# A nanobody against a bacterial antibiotic biosynthesis monooxygenase

An alanine in a loop of this bacterial antibiotic biosynthesis monooxygenase offers a nanobody its backbone for hydrogen bonding. On one side of it lies a hydrophobic patch, and on the other runs a strand in which two serines flank a leucine. All structures and binding changes described here are computational predictions, not experimental observations.

Target sequence: MTNVDVVEVTKFETRSGEEELFRRGMEAGLPILVRQEGYISHEFGTDLDQPLTYWLTVHWQTLQHHTEGFQKSADFQAFVANFRPYLTRPASLSHFSPE

Starting nanobody: QVQLVESGGGVVQTGDSLMLSCTVSGHTFSLSVAGWFRQTPRKQREFVAAINEDGDRTIYGNSVKGRFTVSRDNAKNMVYLRMNSLKPEDTAVYFCAVDNFLDLRNFRGGGNYYWGQGTQVTVSS

Predicted starting complex, target first:
């Protein structure tokens, strides 16, 4: 049973014709994410309603593990470098606490 | 590589206006949120203003809202800060910053920014 305090929800909008490059980039980057302090689990998938759109959800032990730990690390830059070239907009990111 | 160079700082009087400019080298500027922070020697860096990639949404720190305006020119790779009704409390080093991954609402909370060297603004009473 996973004890989840915080859920990150991130939306990616990709350039037409580069969807596979984006998916491969995300797949290559995920080993970096899964080794992070406070990481619990993730899901990655395609938006069923909006073309070229993908979602990543990540369960973190605390908000600070994500926002103060991972996001401010060199590992974060290495992670996003795998797929950032294929985005058409900044990633939309929110956090919520499960009820 | 991404480089940010601020200009336009100086010494002004209370009530004056001043415009800061930041030139951003890098083809990703048009895909990035950009903004301004400021710092005095005794305080942590304070969020001032940010503008989204398209230039149509902005956010401001409470202490500058209504007095400062952030804008951008994507064709010239520039971001600007117009500062009106300056007060001695606005005295600080002003830094341009760019985050080319996260959206506007995540800009003020921090992350990895590309930073400029800073430009000094001094407001005399």
């Amino acid at each position: 049973m996973t004890n989840v305090d915080v859920v990150e929800v991130t939306k990616f909008e990709t350039r037409s014709g580069e969807e596979e490059l984006f998916r491969r980039g995300m797949e290559a980057g995920l080993p970096i994410l899964v080794r992070q302090e406070g990481y619990i689990s993730h899901e990655f998938g395609t938006d069923l309603d909006q073309p070229l759109t993908y979602w990543l959800t990540v369960h973190w032990q605390t908000l600070q593990h994500h926002t103060e730990g991972f996001q401010k690390s060199a590992d974060f830059q290495a992670f996003v470098a795998n797929f950032r070239p294929y985005l058409t907009r900044p990633a939309s990111l929110s956090h919520f606490s499960p009820e | 590589q991404v480089q940010l160079v601020e200009s336009g700082g100086g010494v002004v009087q209370t009530g004056d206006s001043l415009m800061l400019s930041c030139t951003v080298s890098g083809h990703t500027f048009s895909l990035s949120v950009a903004g301004w922070f400021r710092q005095t020697p005794r305080k942590q860096r304070e969020f001032v203003a940010a503008i989204n990639e398209d230039g149509d949404r902005t956010i401001y720190g409470n202490s500058v809202k209504g007095r400062f305006t952030v804008s951008r020119d994507n064709a010239k790779n520039m971001v600007y800060l117009r500062m009106n009704s300056l007060k001695p409390e606005d005295t600080a080093v002003y830094f341009c910053a760019v985050d080319n991954f996260l959206d506007l609402r995540n800009f003020r909370g921090g992350g990895n920014y590309y930073w400029g060297q800073g430009t000094q603004v001094t407001v005399s009473s």

Residues are numbered sequentially along each chain, not by an antibody scheme. The nanobody's CDR3 makes most of the contacts: F101 lies in the patch, F101 and D103 pair with the backbone of target A91, and R105 and N106 follow the strand. Mutations are always in the nanobody, and each variant is built on and compared with the baseline, the best design so far.

## The rim and center of the site

V33Q, in CDR1, is predicted to bind much worse. The valine only grazes target P90, and the variant cannot be placed reliably on the target. So light a contact does not explain the loss, though a longer, polar side chain may disturb the nanobody's own loops.

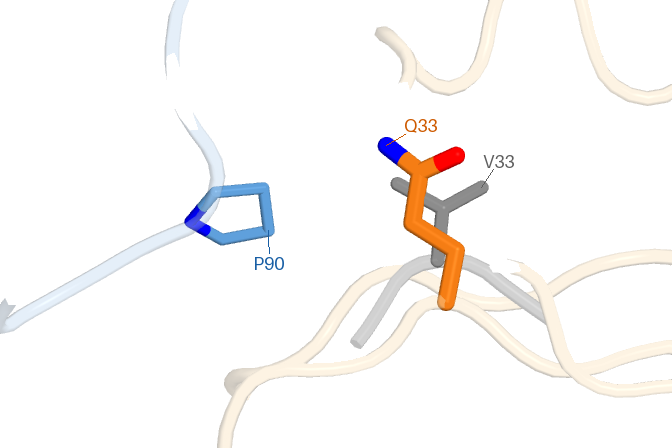
V33Q near target P90, with the old side chain in gray, the new one in orange and the target in blue. Each close-up shows one of several predicted models, with close polar atoms joined by dashes; only those that persist from model to model count as bonds in the text.

Combining F101R, R105S and G110E is strongly disfavored by the calculation, and no dependable binding mode remains. In the baseline, F101 rests against target F12, F76, V80, F83, L87 and A91, R105 hydrogen bonds to S94 and the L93 backbone, and G110 brushes Q71. A charge in the hydrophobic patch is a plausible cause, but the three mutations cannot be separated.

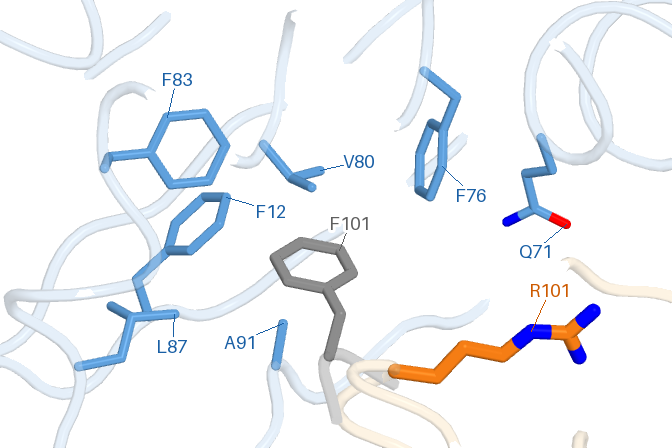
F101R, laid onto the earlier design's pose, with target F12, F76, V80, F83, L87 and A91.

With L102E, the modelled interaction gets much weaker. The leucine lies against target L93, whereas the glutamate variant has no well-defined position. Burying a carboxylate beside a nonpolar side chain probably costs hydration that nothing repays.

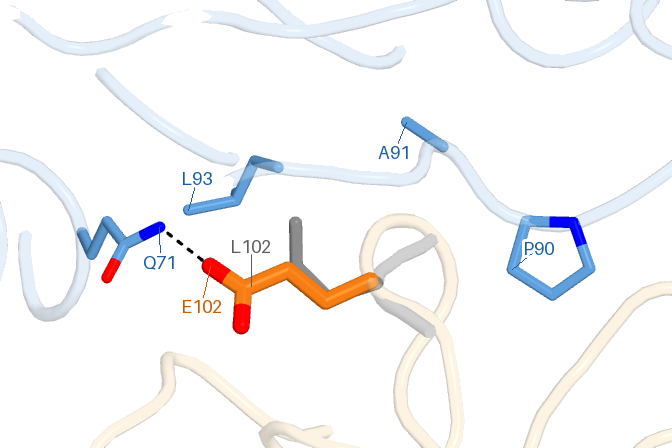
L102E beside target Q71, P90, A91 and L93.

## The flanks of the interface

G111I scores level with the baseline and is not kept. The glycine makes no lasting contact, while isoleucine reaches target Q71. Elsewhere, nanobody L31 settles against target T88, and D103 loses its hydrogen bond to target S92. The gains and the loss may simply cancel.

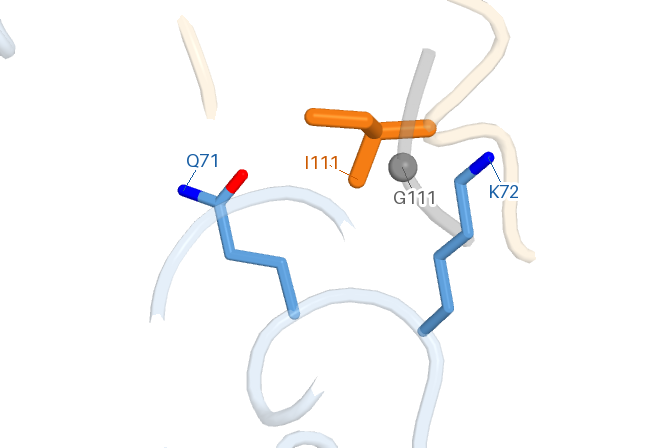
G111I next to target Q71 and K72.

N100Q is predicted to bind worse. The asparagine both leans on target R84 and hydrogen bonds to it, but with glutamine only a backbone hydrogen bond remains. The extra methylene seems to carry the amide past its best position.

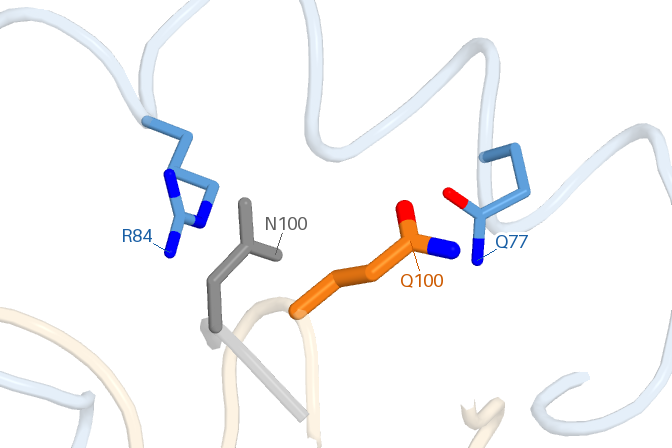
N100Q with target Q77 and R84.

Together, L31P, N100G and N106T are predicted to destabilize the complex greatly, leaving its geometry uncertain. Glycine removes the side chain that meets target R84, and threonine replaces an asparagine that rests on target L93 and bonds to its backbone. Proline may also reshape CDR1, where L31 skims target L87, T88 and P90. Any of these could contribute.

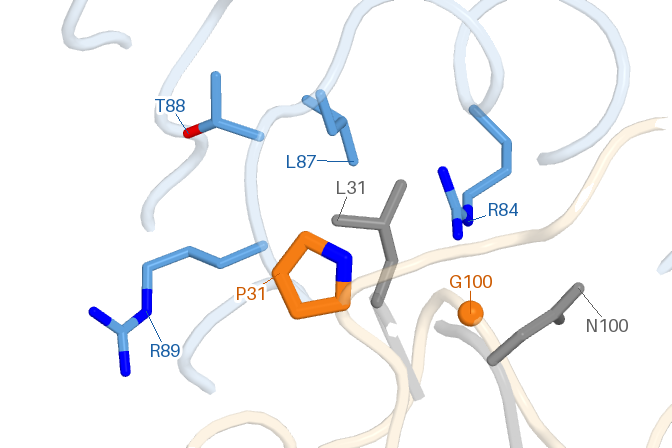
L31P and N100G near target R84, L87, T88 and R89.

The variant carrying L31F, E53D and R105Y scores below the baseline. F31 makes a backbone hydrogen bond to target R84, and D53, in CDR2, preserves the glutamate's salt bridge to R89 and its contact with P90. Y105, however, loses the arginine's bonds to target L93 and S94. That loss is the likeliest cause, although it is not tested alone.

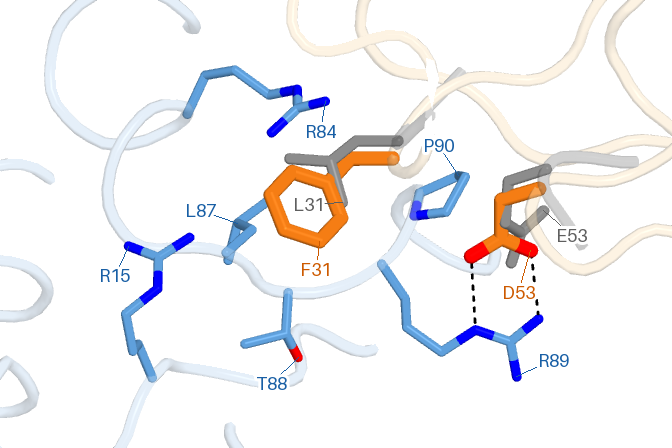
L31F and E53D with target R15, R84, L87, T88, R89 and P90.

## Around target A91 and the adjoining strand

F101D is predicted to bind far worse, with no reliable placement. A short, charged side chain replaces the ring that sits among target F76, V80 and F83. Since this mutation comes alone, it supports the inference that the patch needs a nonpolar partner.

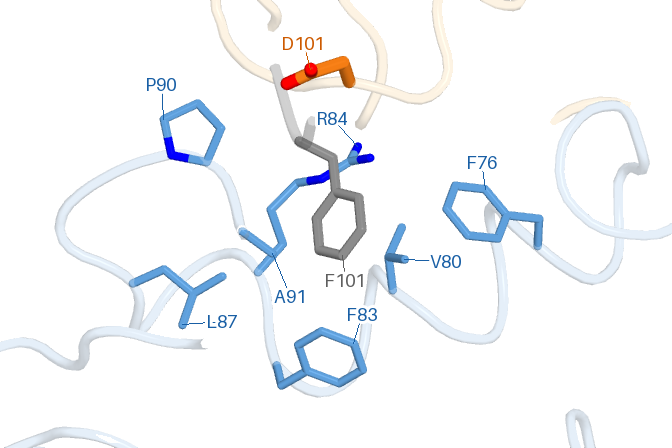
F101D among target F76, V80, F83, L87 and A91.

The calculation also heavily disfavors N100G with N106F and Y113D, and yields no convincing complex. The asparagines that meet target R84 and L93 are again both replaced, while Y113 has no persistent target contact to lose. The shares of the three mutations are unknown.

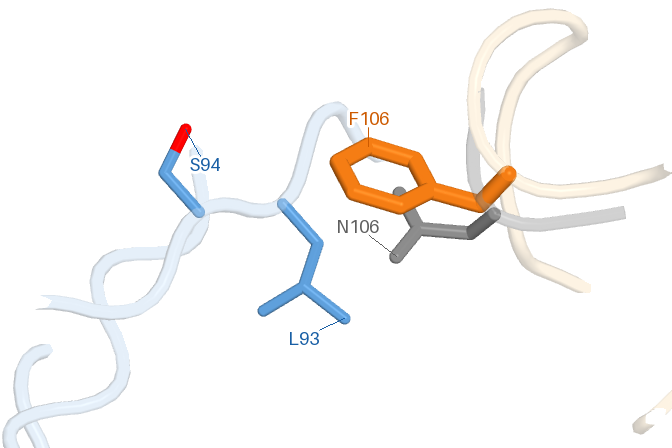
N106F beside target L93 and S94.

D103N scores far below the baseline and cannot be positioned with confidence. The aspartate fits against target A91 and S92, pairing backbones with the first and hydrogen bonding to the second. Asparagine is almost the same size, which suggests that the carboxylate itself matters. The S92 bond is unlikely to be the whole reason, since G111I loses it with no net penalty.

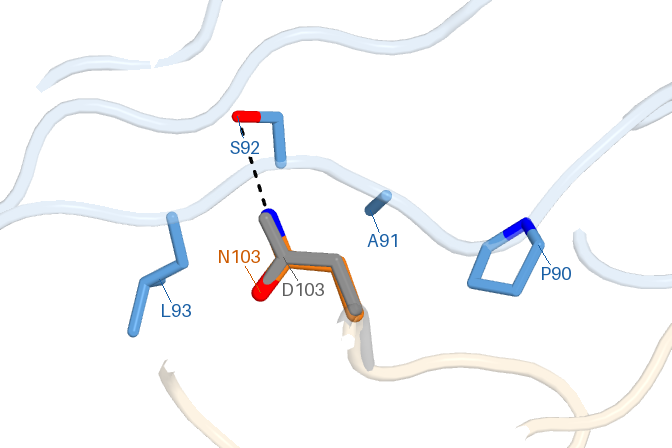
D103N with target P90, A91, S92 and L93.

When E53Y and Y114W accompany D103N, predicted binding is again much worse and the arrangement unresolved. Tyrosine cannot reproduce the salt bridge from E53 to target R89, and Y114 has only a glancing contact with R84. Because D103N alone has a large effect, little can be learned about its companions.

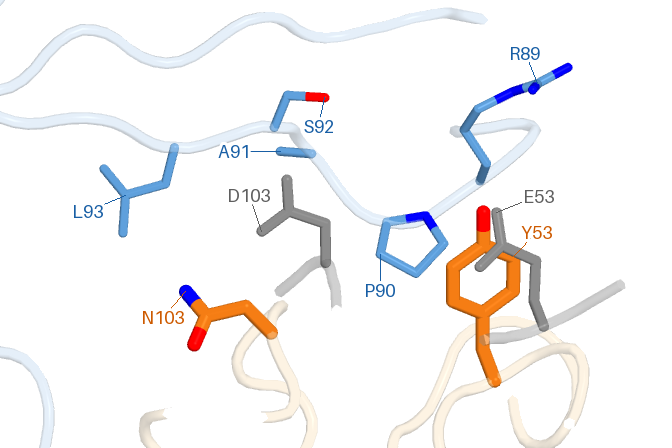
D103N and E53Y along target R89 to L93.

G110Y leaves the modelled interaction essentially unchanged and is not adopted. Where glycine just reaches target Q71, the ring lies against T67 and H95. Meanwhile nanobody F101 loses contact with target L87, and N112 with Q77. This edge apparently has room for bulk but gives no net reward for it.

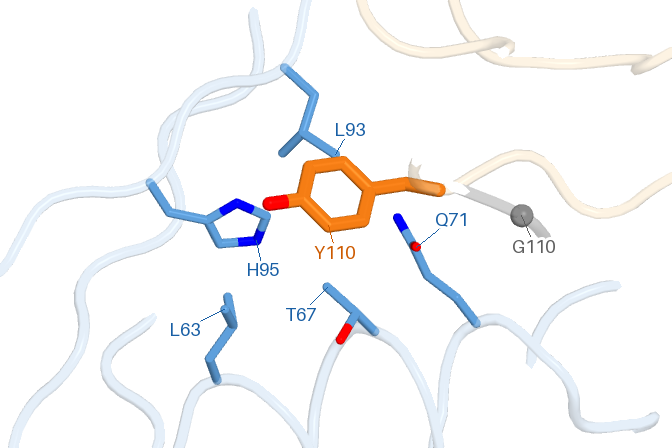
G110Y with target L63, T67, Q71, L93 and H95.

D103H is predicted to destabilize the complex severely, and the model settles on no clear pose. The imidazole is larger than the carboxylate and lacks its negative charge, so it may suit the space by target A91 and S92 poorly.

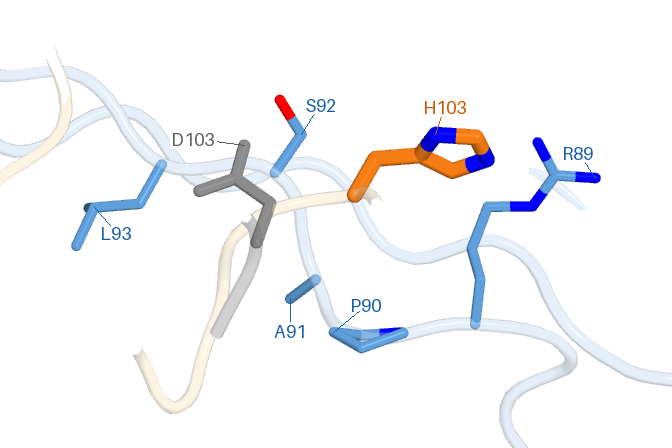
D103H beside target P90, A91, S92 and L93.

For D103R, too, the modelled interaction gets far weaker, without a trustworthy structure. Arginine reverses the charge and adds length near target A91 and S92. As with asparagine and histidine, the common loss is the acidic group, which may also help hold CDR3 in shape.

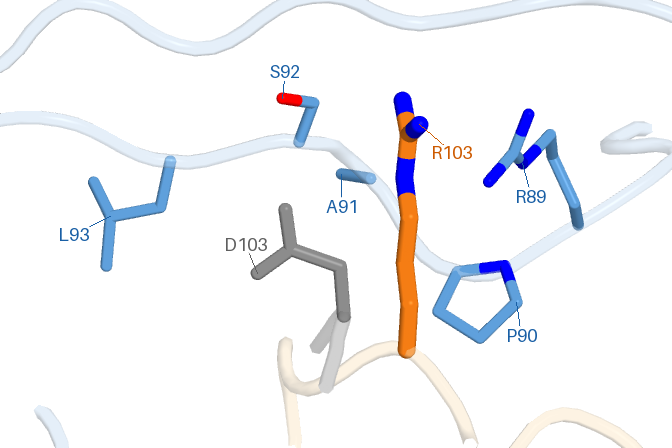
D103R along target R89 to L93.

## The hydrophobic patch and its border

F101L is predicted to bind better and becomes the baseline. Leucine keeps the backbone bond to target A91 and the packing on F76, V80 and A91, but gives up F12, F83 and L87. Nanobody S32 gains a hydrogen bond to target R84, and N112 meets F76. Lost are the salt bridge from D54 to target R89 and the bonds from D103 to S92 and N106 to the L93 backbone. These contacts do not readily explain the gain. Perhaps a smaller side chain that is still nonpolar, unlike aspartate or arginine, lets the loop seat more comfortably.

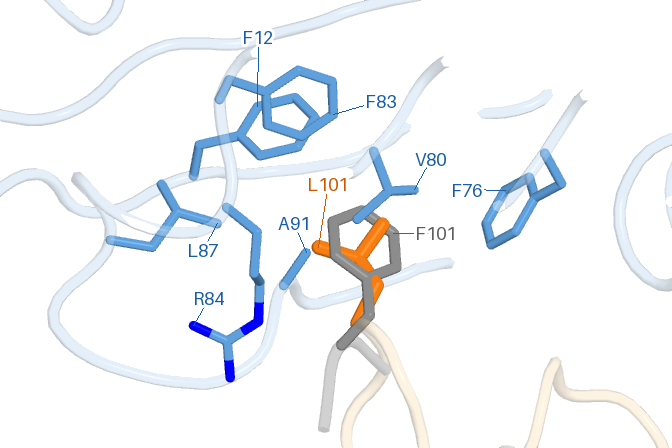
F101L among target F12, F76, V80, F83, L87 and A91.

On this baseline, L102I, D103T and G111L together score far lower, and the binding mode becomes uncertain. Beforehand, L102 contacts target L93, D103 pairs with the A91 backbone, and G111 grazes Q71 and K72. Two β-branched residues in a row might distort the loop, but losing the aspartate could be enough, given the earlier variants.

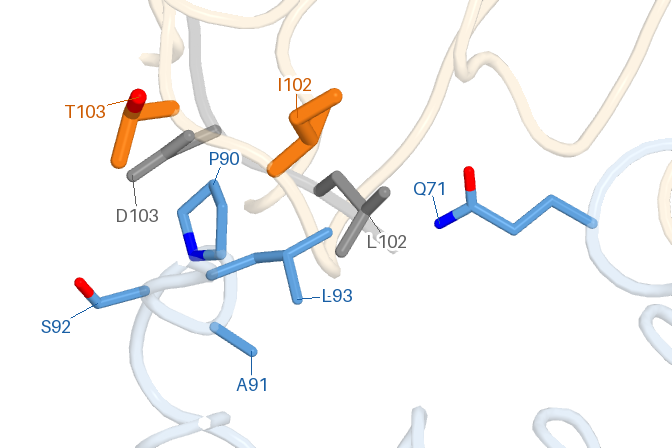
D103T and L102I with target Q71, A91, S92 and L93.

The combination of S32T, L102Y and R105K is favored by the calculation and is carried forward. Y102 retains the contact with target L93, extends over Q71, F76 and A91, and hydrogen bonds to H66. K105 trades the arginine's bond to S94 for bonds to S92 and the L93 backbone. T32 gives up the serine's bond to R84 and only brushes P90.

Elsewhere, nanobody L101 reaches target F83, D103 regains its bond to S92, and L31 rests on T88, while L31 loses a backbone bond to R84 and N112 stops packing on Q77. Tyrosine's broad ring and polar tip offer an attractive explanation for the gain, but no variant isolates it.

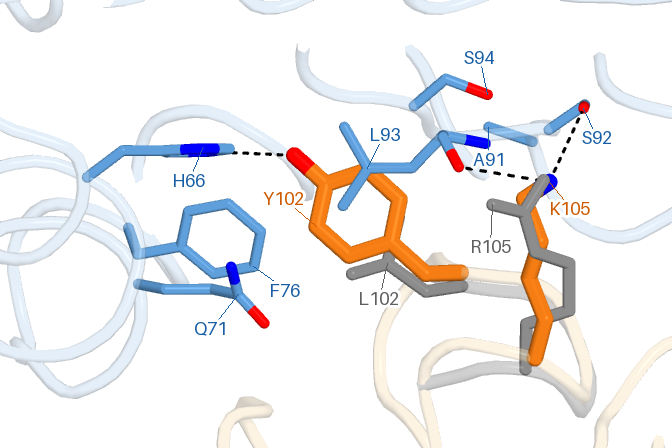
L102Y and R105K with target H66, Q71, F76, A91, S92, L93 and S94.

## What the target asks of a binder

The best design carries S32T, F101L, L102Y and R105K. It is predicted to bind far better than the starting nanobody, with moderate confidence in the modelled interface.

Final nanobody: QVQLVESGGGVVQTGDSLMLSCTVSGHTFSLTVAGWFRQTPRKQREFVAAINEDGDRTIYGNSVKGRFTVSRDNAKNMVYLRMNSLKPEDTAVYFCAVDNLYDLKNFRGGGNYYWGQGTQVTVSS

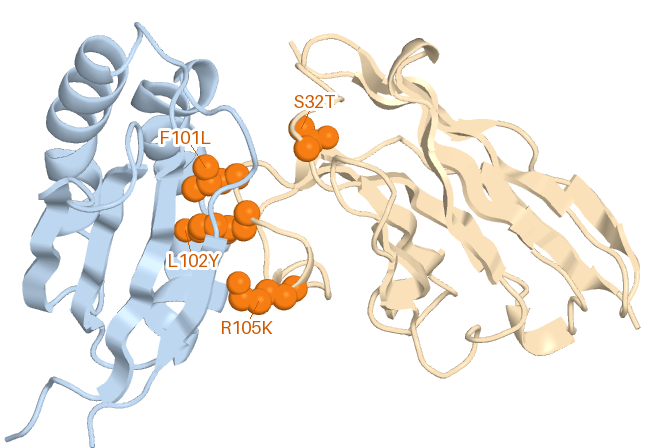
The final complex, with the target in pale blue, the nanobody in pale orange and the side chains that differ from the start as orange spheres.

The predictions favor an interface carried by CDR3, with the backbones of nanobody residues 101 and 103 paired to target A91. Position 101 calls for a nonpolar side chain against target F76, V80 and F83, with leucine preferred over phenylalanine. Position 103 calls for aspartate, and position 100 favors asparagine against target R84. The best combination also has tyrosine at 102, spanning target L93 and H66, and lysine at 105 and asparagine at 106 donating hydrogen bonds to the strand.

The calculation disfavors acidic residues at 101 or 102, every tested replacement of D103, and glutamine at 33 or 100. Added bulk at 110 or 111 brings new contacts but no predicted gain.